# Tuning a nanobody against ribosomal protein bL21

The starting design is a 122-residue nanobody that rests against bacterial large ribosomal subunit protein bL21, using its framework as well as its three CDR loops.

Target sequence: MYAVIKTGGKQYRVVSGEKIKVEQIPAEVGAEITLDQVLMVGEGESVKIGSPLVPGATVTAKVIAQGRHPKVKIFKMRRRKHYQKHQGHRQNFTEIEISGIAA

Starting nanobody: DVQLVESGGGLVQPGGSLRLSCAASGFNTYTLVHGWFRQAPGKEREFIGAIAIQNVQYFYAVSVKGRFTISRDNSKNTLYLQMNSLRPEDTAVYYCAAEHLFHSEQFRDRYWGQGTLVTVSS

Predicted complex (target, then binder):
Amino acid sequence: MYAVIKTGGKQYRVVSGEKIKVEQIPAEVGAEITLDQVLMVGEGESVKIGSPLVPGATVTAKVIAQGRHPKVKIFKMRRRKHYQKHQGHRQNFTEIEISGIAA
Amino acid sequence: DVQLVESGGGLVQPGGSLRLSCAASGFNTYTLVHGWFRQAPGKEREFIGAIAIQNVQYFYAVSVKGRFTISRDNSKNTLYLQMNSLRPEDTAVYYCAAEHLFHSEQFRDRYWGQGTLVTVSS
């Protein structure tokens, strides 16, 4: 079973167990979230195409990485030192692992 | 200065409903996220849901999907959490949060309210 989802203005074709990088999602590493903007669901020969969303379809995902969030816990005590770092560019992404597709 | 004030917590019976409010001030064009988290006794802080403001996109944790609904009143800079079908495991301190770009737009920081206690018990 696969789904096409939309998040952060972009579309992704996903299957369970797949890891993808998407526009930043404001959840902690380890959180399991729902993605309900599902445009298409396919299984075998069956295809459900949304108009624009497939009604009742959801994709669940686990957040496995965030950009700079590990420093937040340390920097609550050392916030000013963090603000003094000018190290260069940071990627704004969330890596998620698809845990399930429900149609 | 970003300031977040939660209200609406209290004692409620299982199966009941509560609506939490988060009044925000100090939001500007660098405010990216407005959301809800909770922390139950002895557990780490858990993401509940949020709005990504620029895309007007809502996210929810699996544990609350279908029971909790986030809405936002942009004219008042107020975020709401409607909690339905409450269970004892929803007992926690609920925190409002906002995420801001800080200095040169290369760093993000997160701001928290003081929290409001929700107790779900008979």

Numbering runs sequentially along each chain and follows no antibody scheme. The binder's Val33, Phe47, Ala50 and Phe59 gather around Pro26 in a target loop. Framework residues Tyr60 and Val62 form backbone hydrogen bonds with a target strand at Thr34 and Glu32, while binder Lys65 makes a salt bridge with target Asp36. Binder Gln57 hydrogen-bonds to the target's Thr7 and Gly8, and binder Arg108 to its Gln24.

All structures and binding effects here are computed predictions, with no experimental measurement behind them. Each variant makes one substitution in the incumbent, the best design so far, and is compared with it.

1. What happens when Glu99 in CDR3 is changed to Phe? The variant comes out behind in the prediction. Glutamate only grazes target Gln24, and with phenylalanine the binder cannot be placed reliably. A polar side chain may suit this spot better, though so faint a contact explains little.

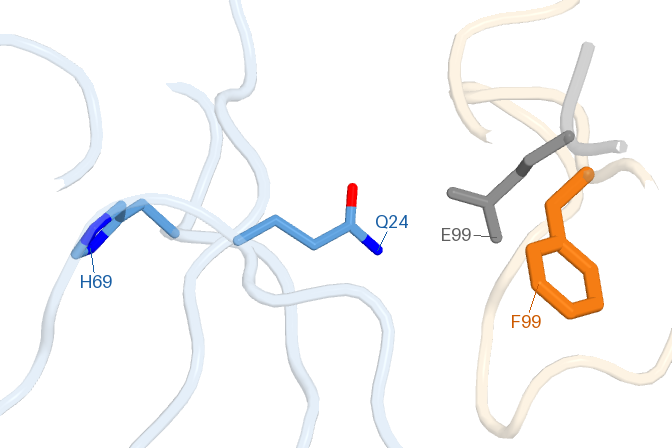
Glu99 to Phe near target Gln24 and His69, with the old side chain in gray, the new one in orange and target residues in blue. Here and below, any dashes link polar atoms that lie close in one sampled model; the text goes by what most predictions agree on, which may be fewer bonds.

2. Does Asn55 to Gln, in CDR2, make a difference? Predicted affinity is about the same. The longer amide settles against target Gly8, which asparagine only brushes, and the binder shifts. The closer contact brings no clear benefit, so Asn55 stays.

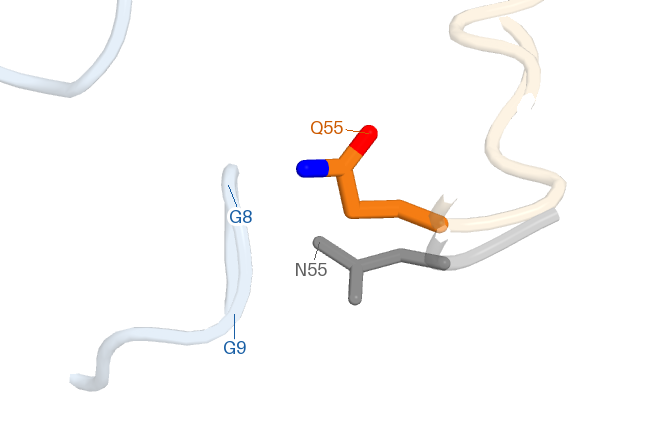
Asn55 to Gln beside target Gly8 and Gly9.

3. How does Phe59 to Ile fare in CDR2? It comes out ahead in the prediction and becomes the incumbent. Both side chains lie against target Ile25 and Pro26, but isoleucine meets Ile33 in place of Leu35. The binder shifts, bringing its Ala52 onto target Pro26 and moving its Phe47 from that proline to Glu28 and Ala31. Binder Gln57 loses its bond to target Gly8, and binder Arg108 its packing on Gln24. The smaller, branched side chain may let the surfaces fit better overall.

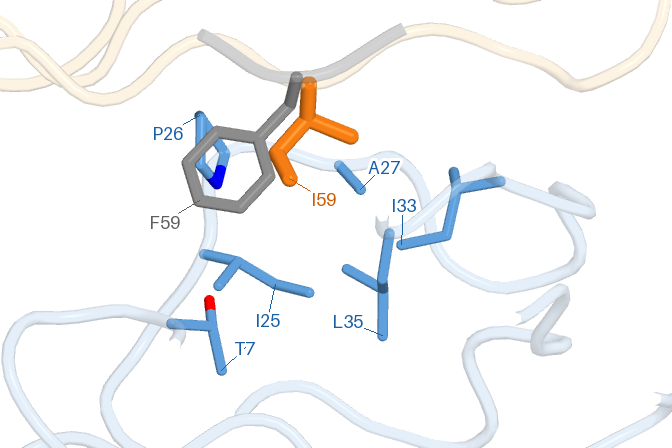
Phe59 to Ile among target Ile25, Pro26, Ile33 and Leu35.

4. What about Gln57 to Thr, also in CDR2? Predicted affinity is far lower. In the incumbent, glutamine hydrogen-bonds to target Thr7 and leans on Pro26, whereas the variant has no dependable binding arrangement. Threonine is polar too, but probably too short to bridge the same gap.

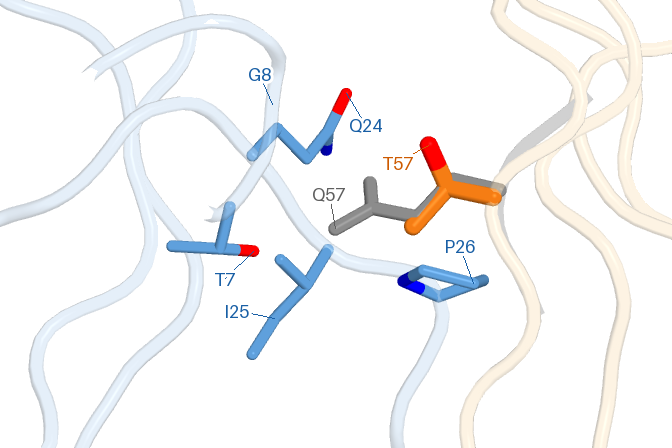
Gln57 to Thr, with the variant laid onto the earlier design's pose near target Thr7, Gly8 and Pro26.

5. What does Arg110 to Tyr do in CDR3? This variant falls far behind in the prediction. Arginine forms a salt bridge with target Glu28, which neutral tyrosine cannot reproduce. Losing that charge pair is a plausible cause, although the variant's placement is too uncertain to show what tyrosine does.

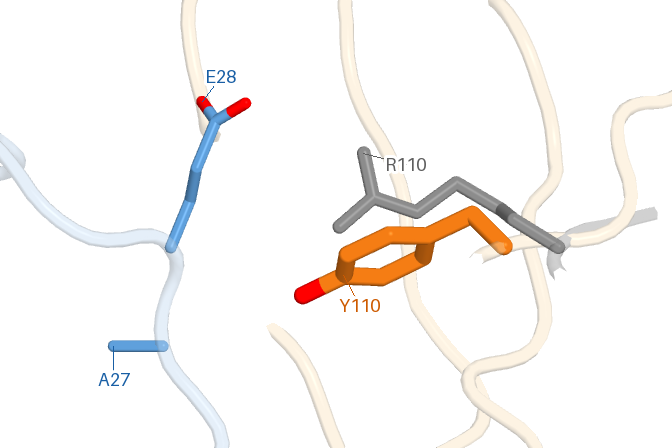
Arg110 to Tyr near target Ala27 and Glu28.

6. How does the design respond to Val33 to Leu in CDR1? Its predicted affinity is much lower. Valine sits against target Pro26, and with leucine no trustworthy pose emerges. Both are hydrophobic, so the trouble may lie in shape: leucine branches farther from the backbone and may fit the proline poorly.

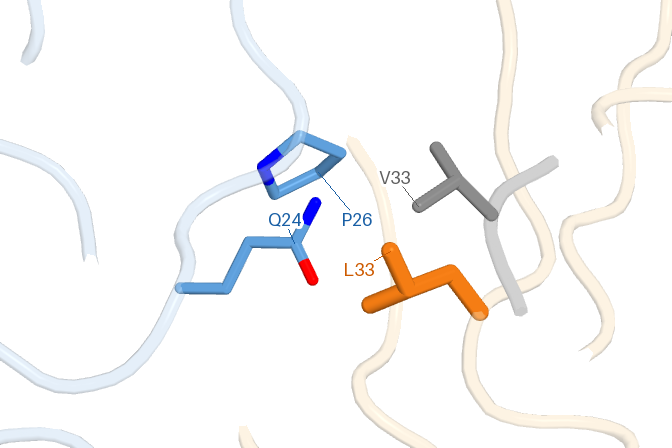
Val33 to Leu beside target Gln24 and Pro26.

7. What follows from Phe102 to Val in CDR3? The prediction puts it far behind. The phenylalanine ring rests on target Gln24 and Pro26, a span that valine is probably too small to cover. The variant's own contacts cannot be read with confidence.

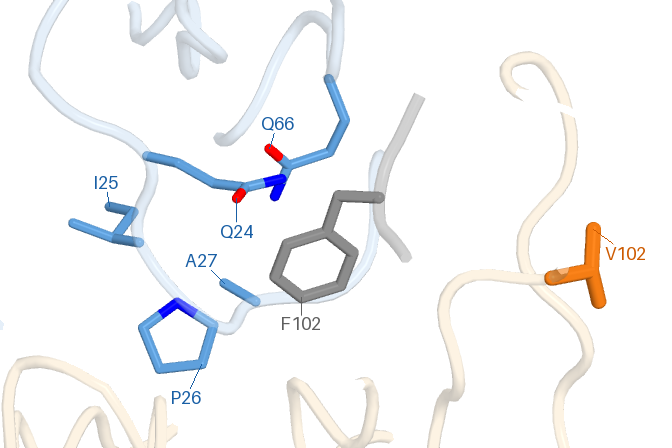
Phe102 to Val, with the variant laid onto the earlier design's pose near target Gln24, Ile25 and Pro26.

8. Back in CDR1, how does Val33 to Phe compare? Predicted affinity is higher, and the substitution is kept. Phenylalanine holds valine's contact with target Pro26 and extends to Gln24. As the binder shifts, its Phe47 returns to target Pro26, trading packing on Glu28 and Ala31 for a backbone hydrogen bond to Glu28. Binder Asn55 meets target Gly8, while binder Phe37 leaves Glu28. Given the leucine result, the flat ring seems more important than added bulk, and aromatic faces often stack well on proline.

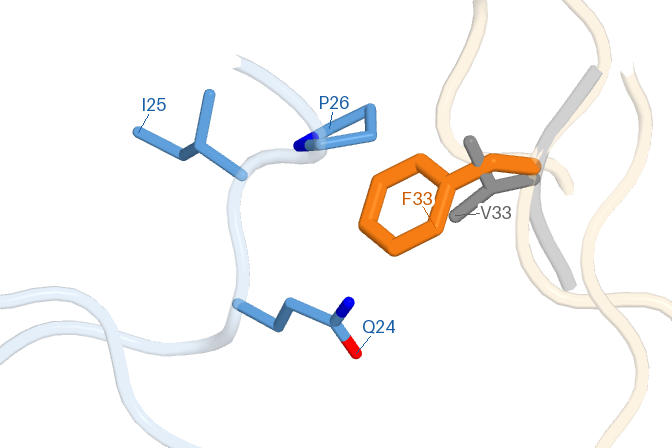
Val33 to Phe, with the old binder laid onto the new pose near target Gln24, Ile25 and Pro26.

9. What is the effect of Ala52 to Arg in CDR2? The variant comes out far ahead in the prediction and takes over as incumbent. Alanine has no consistent target contact at this stage. Arginine reaches across to lie against target Gly8 and hydrogen-bond to the Gln24 backbone, and binder Phe33 adds a contact with target Ile25. A long hydrogen-bond donor appears well suited to the backbone these two target loops present.

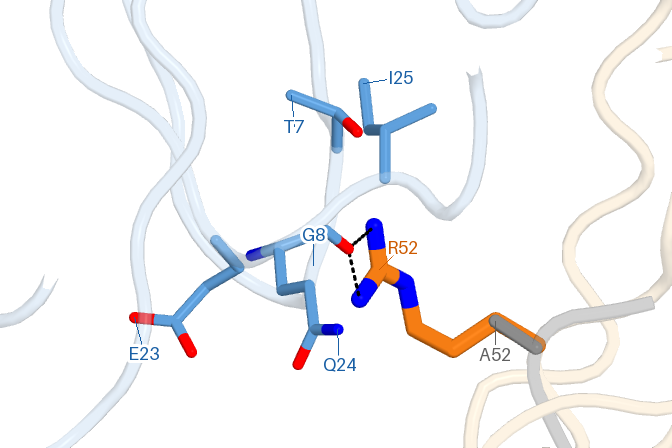
Ala52 to Arg among target Thr7, Gly8, Glu23, Gln24 and Ile25.

10. Does Asn55 to Thr in CDR2 change the picture? The two designs are roughly level in the prediction, so the incumbent stays. Asparagine now skims target Gly8 and Gly9, threonine skims only Gly9, and binder Phe33 loses touch with target Ile25. Together with the glutamine result, this suggests that position 55 contributes little.

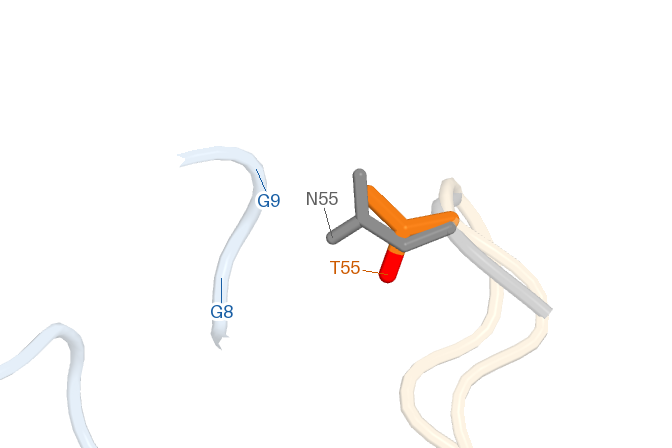
Asn55 to Thr beside target Gly8 and Gly9.

11. Where does Tyr58 to Arg, in CDR2, leave the design? Predicted affinity is lower. Either residue makes only glancing contact with target Asp36, so the new positive charge yields no salt bridge. Elsewhere, binder Tyr60 gains a backbone hydrogen bond to target Thr34 and binder Glu99 meets Pro26. These contacts do not explain the decline.

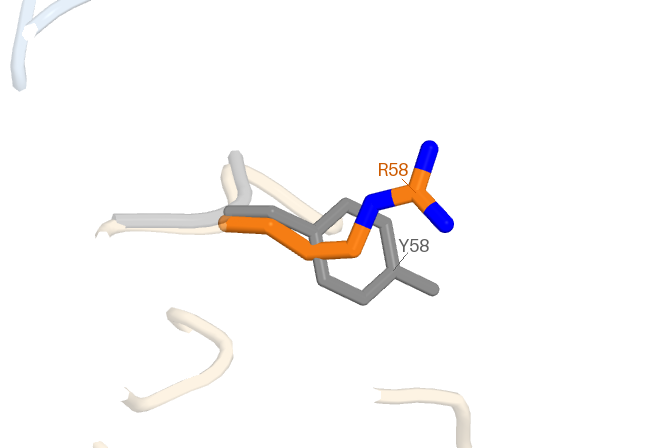
Tyr58 to Arg, with no target residue close enough to be drawn.

12. What comes of Ile59 to Val in CDR2? It comes out behind in the prediction. Valine keeps the contact with target Ile33 but exchanges Ile25 for Leu35, while binder Gln57 picks up target Gln37. Since isoleucine is also favored over phenylalanine, this hydrophobic patch seems to prefer an intermediate size.

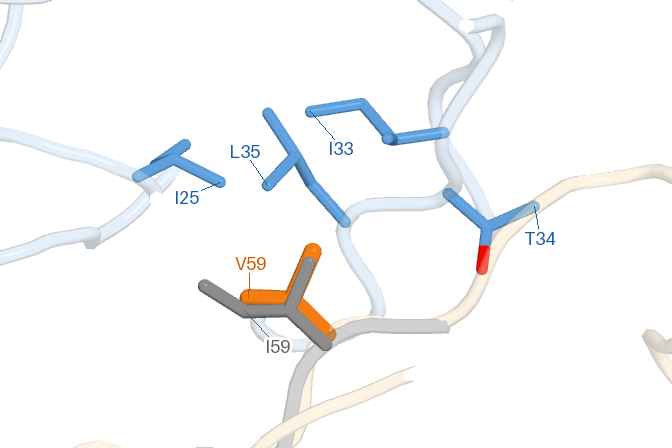
Ile59 to Val among target Ile25, Ile33, Thr34 and Leu35.

13. How does Gln57 to Ile play out in CDR2? Predicted affinity is far lower. Glutamine now rests against target Thr7 and hydrogen-bonds to both that residue and the Gly8 backbone. Isoleucine's side chain can form no such bonds and merely brushes target Gln37. Binder Arg52 also swaps its bond to the target's Gln24 backbone for a salt bridge with Glu23, which apparently does not compensate.

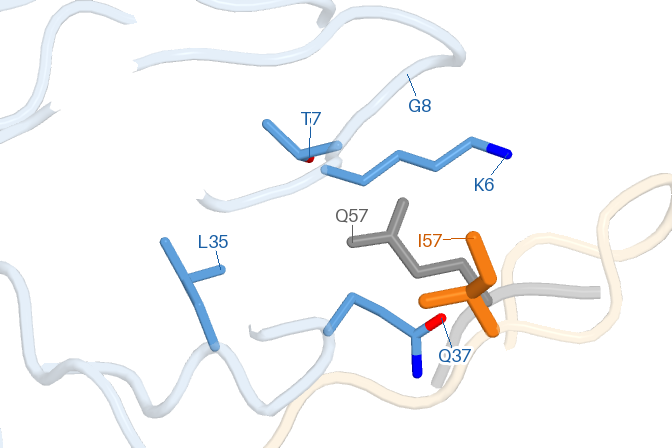
Gln57 to Ile near target Thr7, Gly8 and Gln37.

14. Does Leu32 to Met matter in CDR1? The prediction is essentially unchanged, and leucine stays. Both side chains hardly reach target Gln24, so exchanging one hydrophobic residue for another probably alters little. Binder Phe33 again loses target Ile25 without an evident cost.

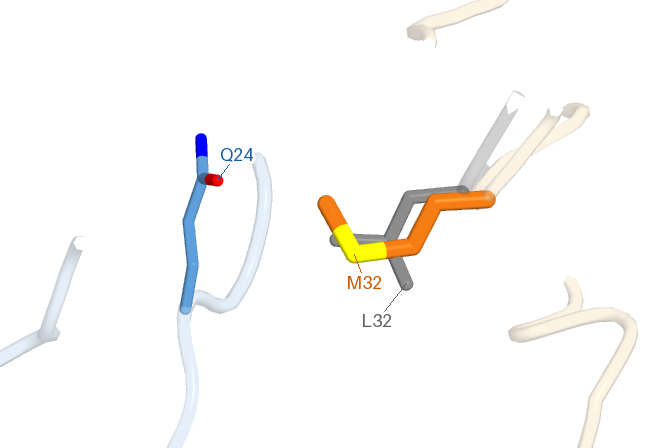
Leu32 to Met near target Gln24.

15. What happens with Arg52 to Ser in CDR2? The variant lands far behind in the prediction. Arginine's contacts with target Gly8 and the Gln24 backbone disappear, and serine finds no stable replacement. The binder shifts, its Phe33 leaving target Ile25 and its Arg110 losing a hydrogen bond to the Pro26 backbone. As with alanine, lack of reach is the likely problem.

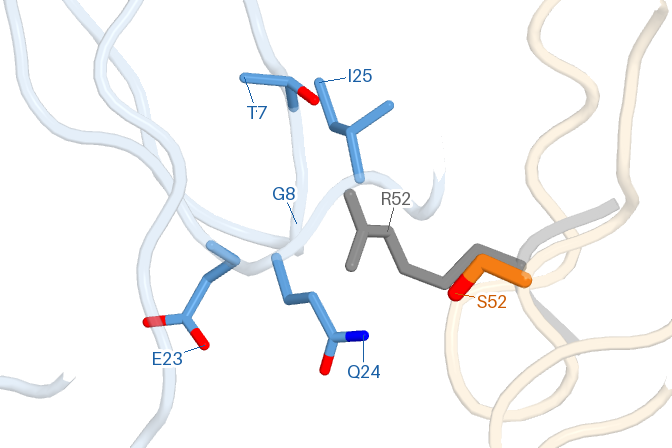
Arg52 to Ser near target Gly8, Glu23, Gln24 and Ile25.

16. How does Gln57 to Ser fare in the same loop? Its predicted affinity is much lower. Serine gives up glutamine's bonds to target Thr7 and Gly8 and only grazes Gln37, although binder Tyr60 gains a backbone hydrogen bond to target Thr34. Echoing threonine, a short hydroxyl side chain seems unable to replace the long amide.

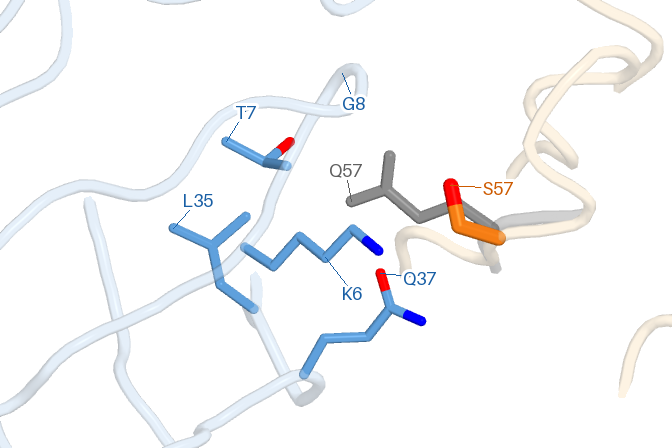
Gln57 to Ser near target Thr7, Gly8 and Gln37.

17. What does Asn28 to Thr do in CDR1? Predicted affinity holds about steady, and the substitution is not carried forward. Neither residue makes a lasting contact with the target, which fits a position outside the interface.

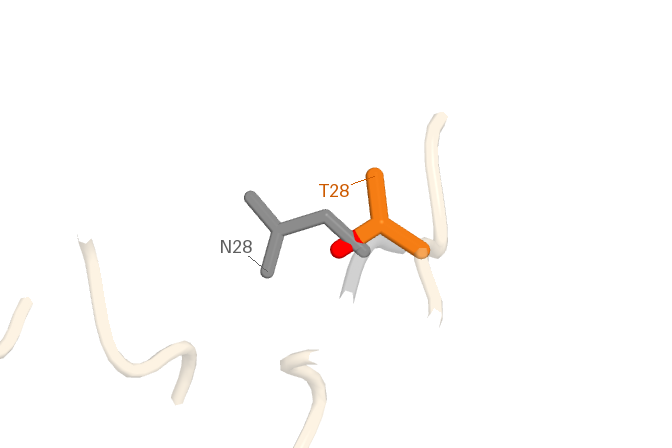
Asn28 to Thr, with no target residue near enough to be shown.

18. How does Gln57 to Asn, in CDR2, compare? It comes out behind in the prediction. Asparagine, one carbon shorter, keeps the hydrogen bond to the target's Gly8 backbone but loses Thr7. Binder Arg52 gains hydrogen bonds to target Thr7 and the Glu23 backbone, and binder Phe37 meets Pro26. Retaining the amide may be why the setback is milder than with threonine, isoleucine or serine.

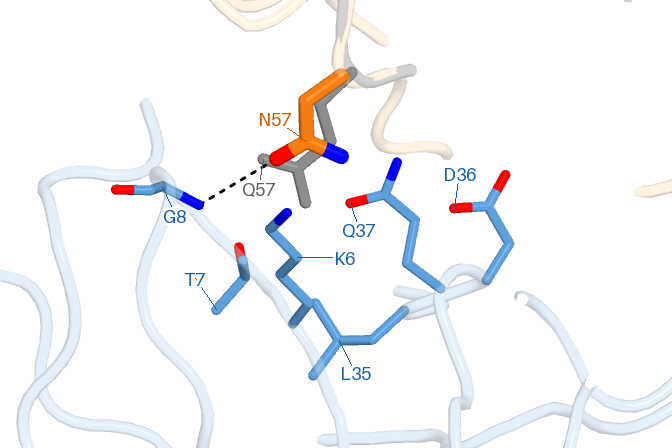
Gln57 to Asn near target Thr7, Gly8, Leu35 and Gln37.

The best design overall is variant 9, which combines Phe59 to Ile, Val33 to Phe and Ala52 to Arg. It comes out far ahead of the starting nanobody in the prediction, and its interface is modelled with confidence.

Final nanobody: DVQLVESGGGLVQPGGSLRLSCAASGFNTYTLFHGWFRQAPGKEREFIGAIRIQNVQYIYAVSVKGRFTISRDNSKNTLYLQMNSLRPEDTAVYYCAAEHLFHSEQFRDRYWGQGTLVTVSS

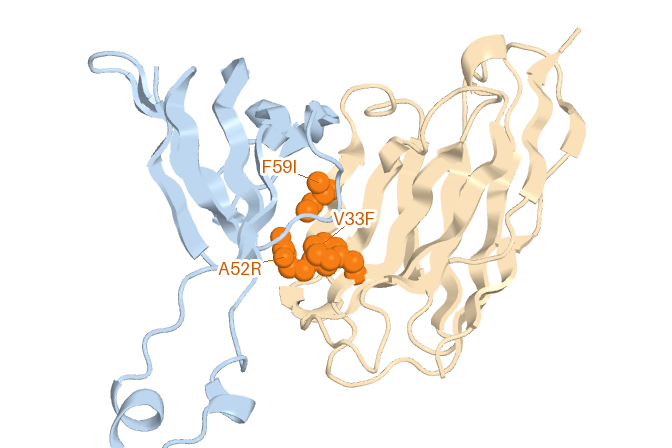
The final complex, with the target in pale blue, the binder in pale orange and the side chains that differ from the start as orange spheres.

The predictions favor a binder that covers the target's Gln24 to Pro26 loop with well-fitted hydrophobic side chains. That means an aromatic ring at binder position 33 and a medium-sized isoleucine at 59, against target Ile25 and Ile33. They also favor long polar side chains in CDR2: Arg52 to reach target Gly8 and the Gln24 backbone, and Gln57 to bond with target Thr7 and Gly8.

In CDR3, the predictions support keeping Glu99 and Arg110, which end up hydrogen-bonded to target Gln24 and the Pro26 backbone respectively, and Phe102, although it is not among the final design's main contacts. Framework residues Phe47, Tyr60, Val62 and Lys65 complete the modelled interface from target Pro26 to Asp36, but no variant tests them.

The substitutions to avoid, by these predictions, are short side chains at binder positions 52 and 57, leucine at 33, valine at 59 or 102, arginine at 58, and aromatic replacements for the charges at 99 and 110. The modest changes tried at 28, 32 and 55 leave predicted affinity about where it is.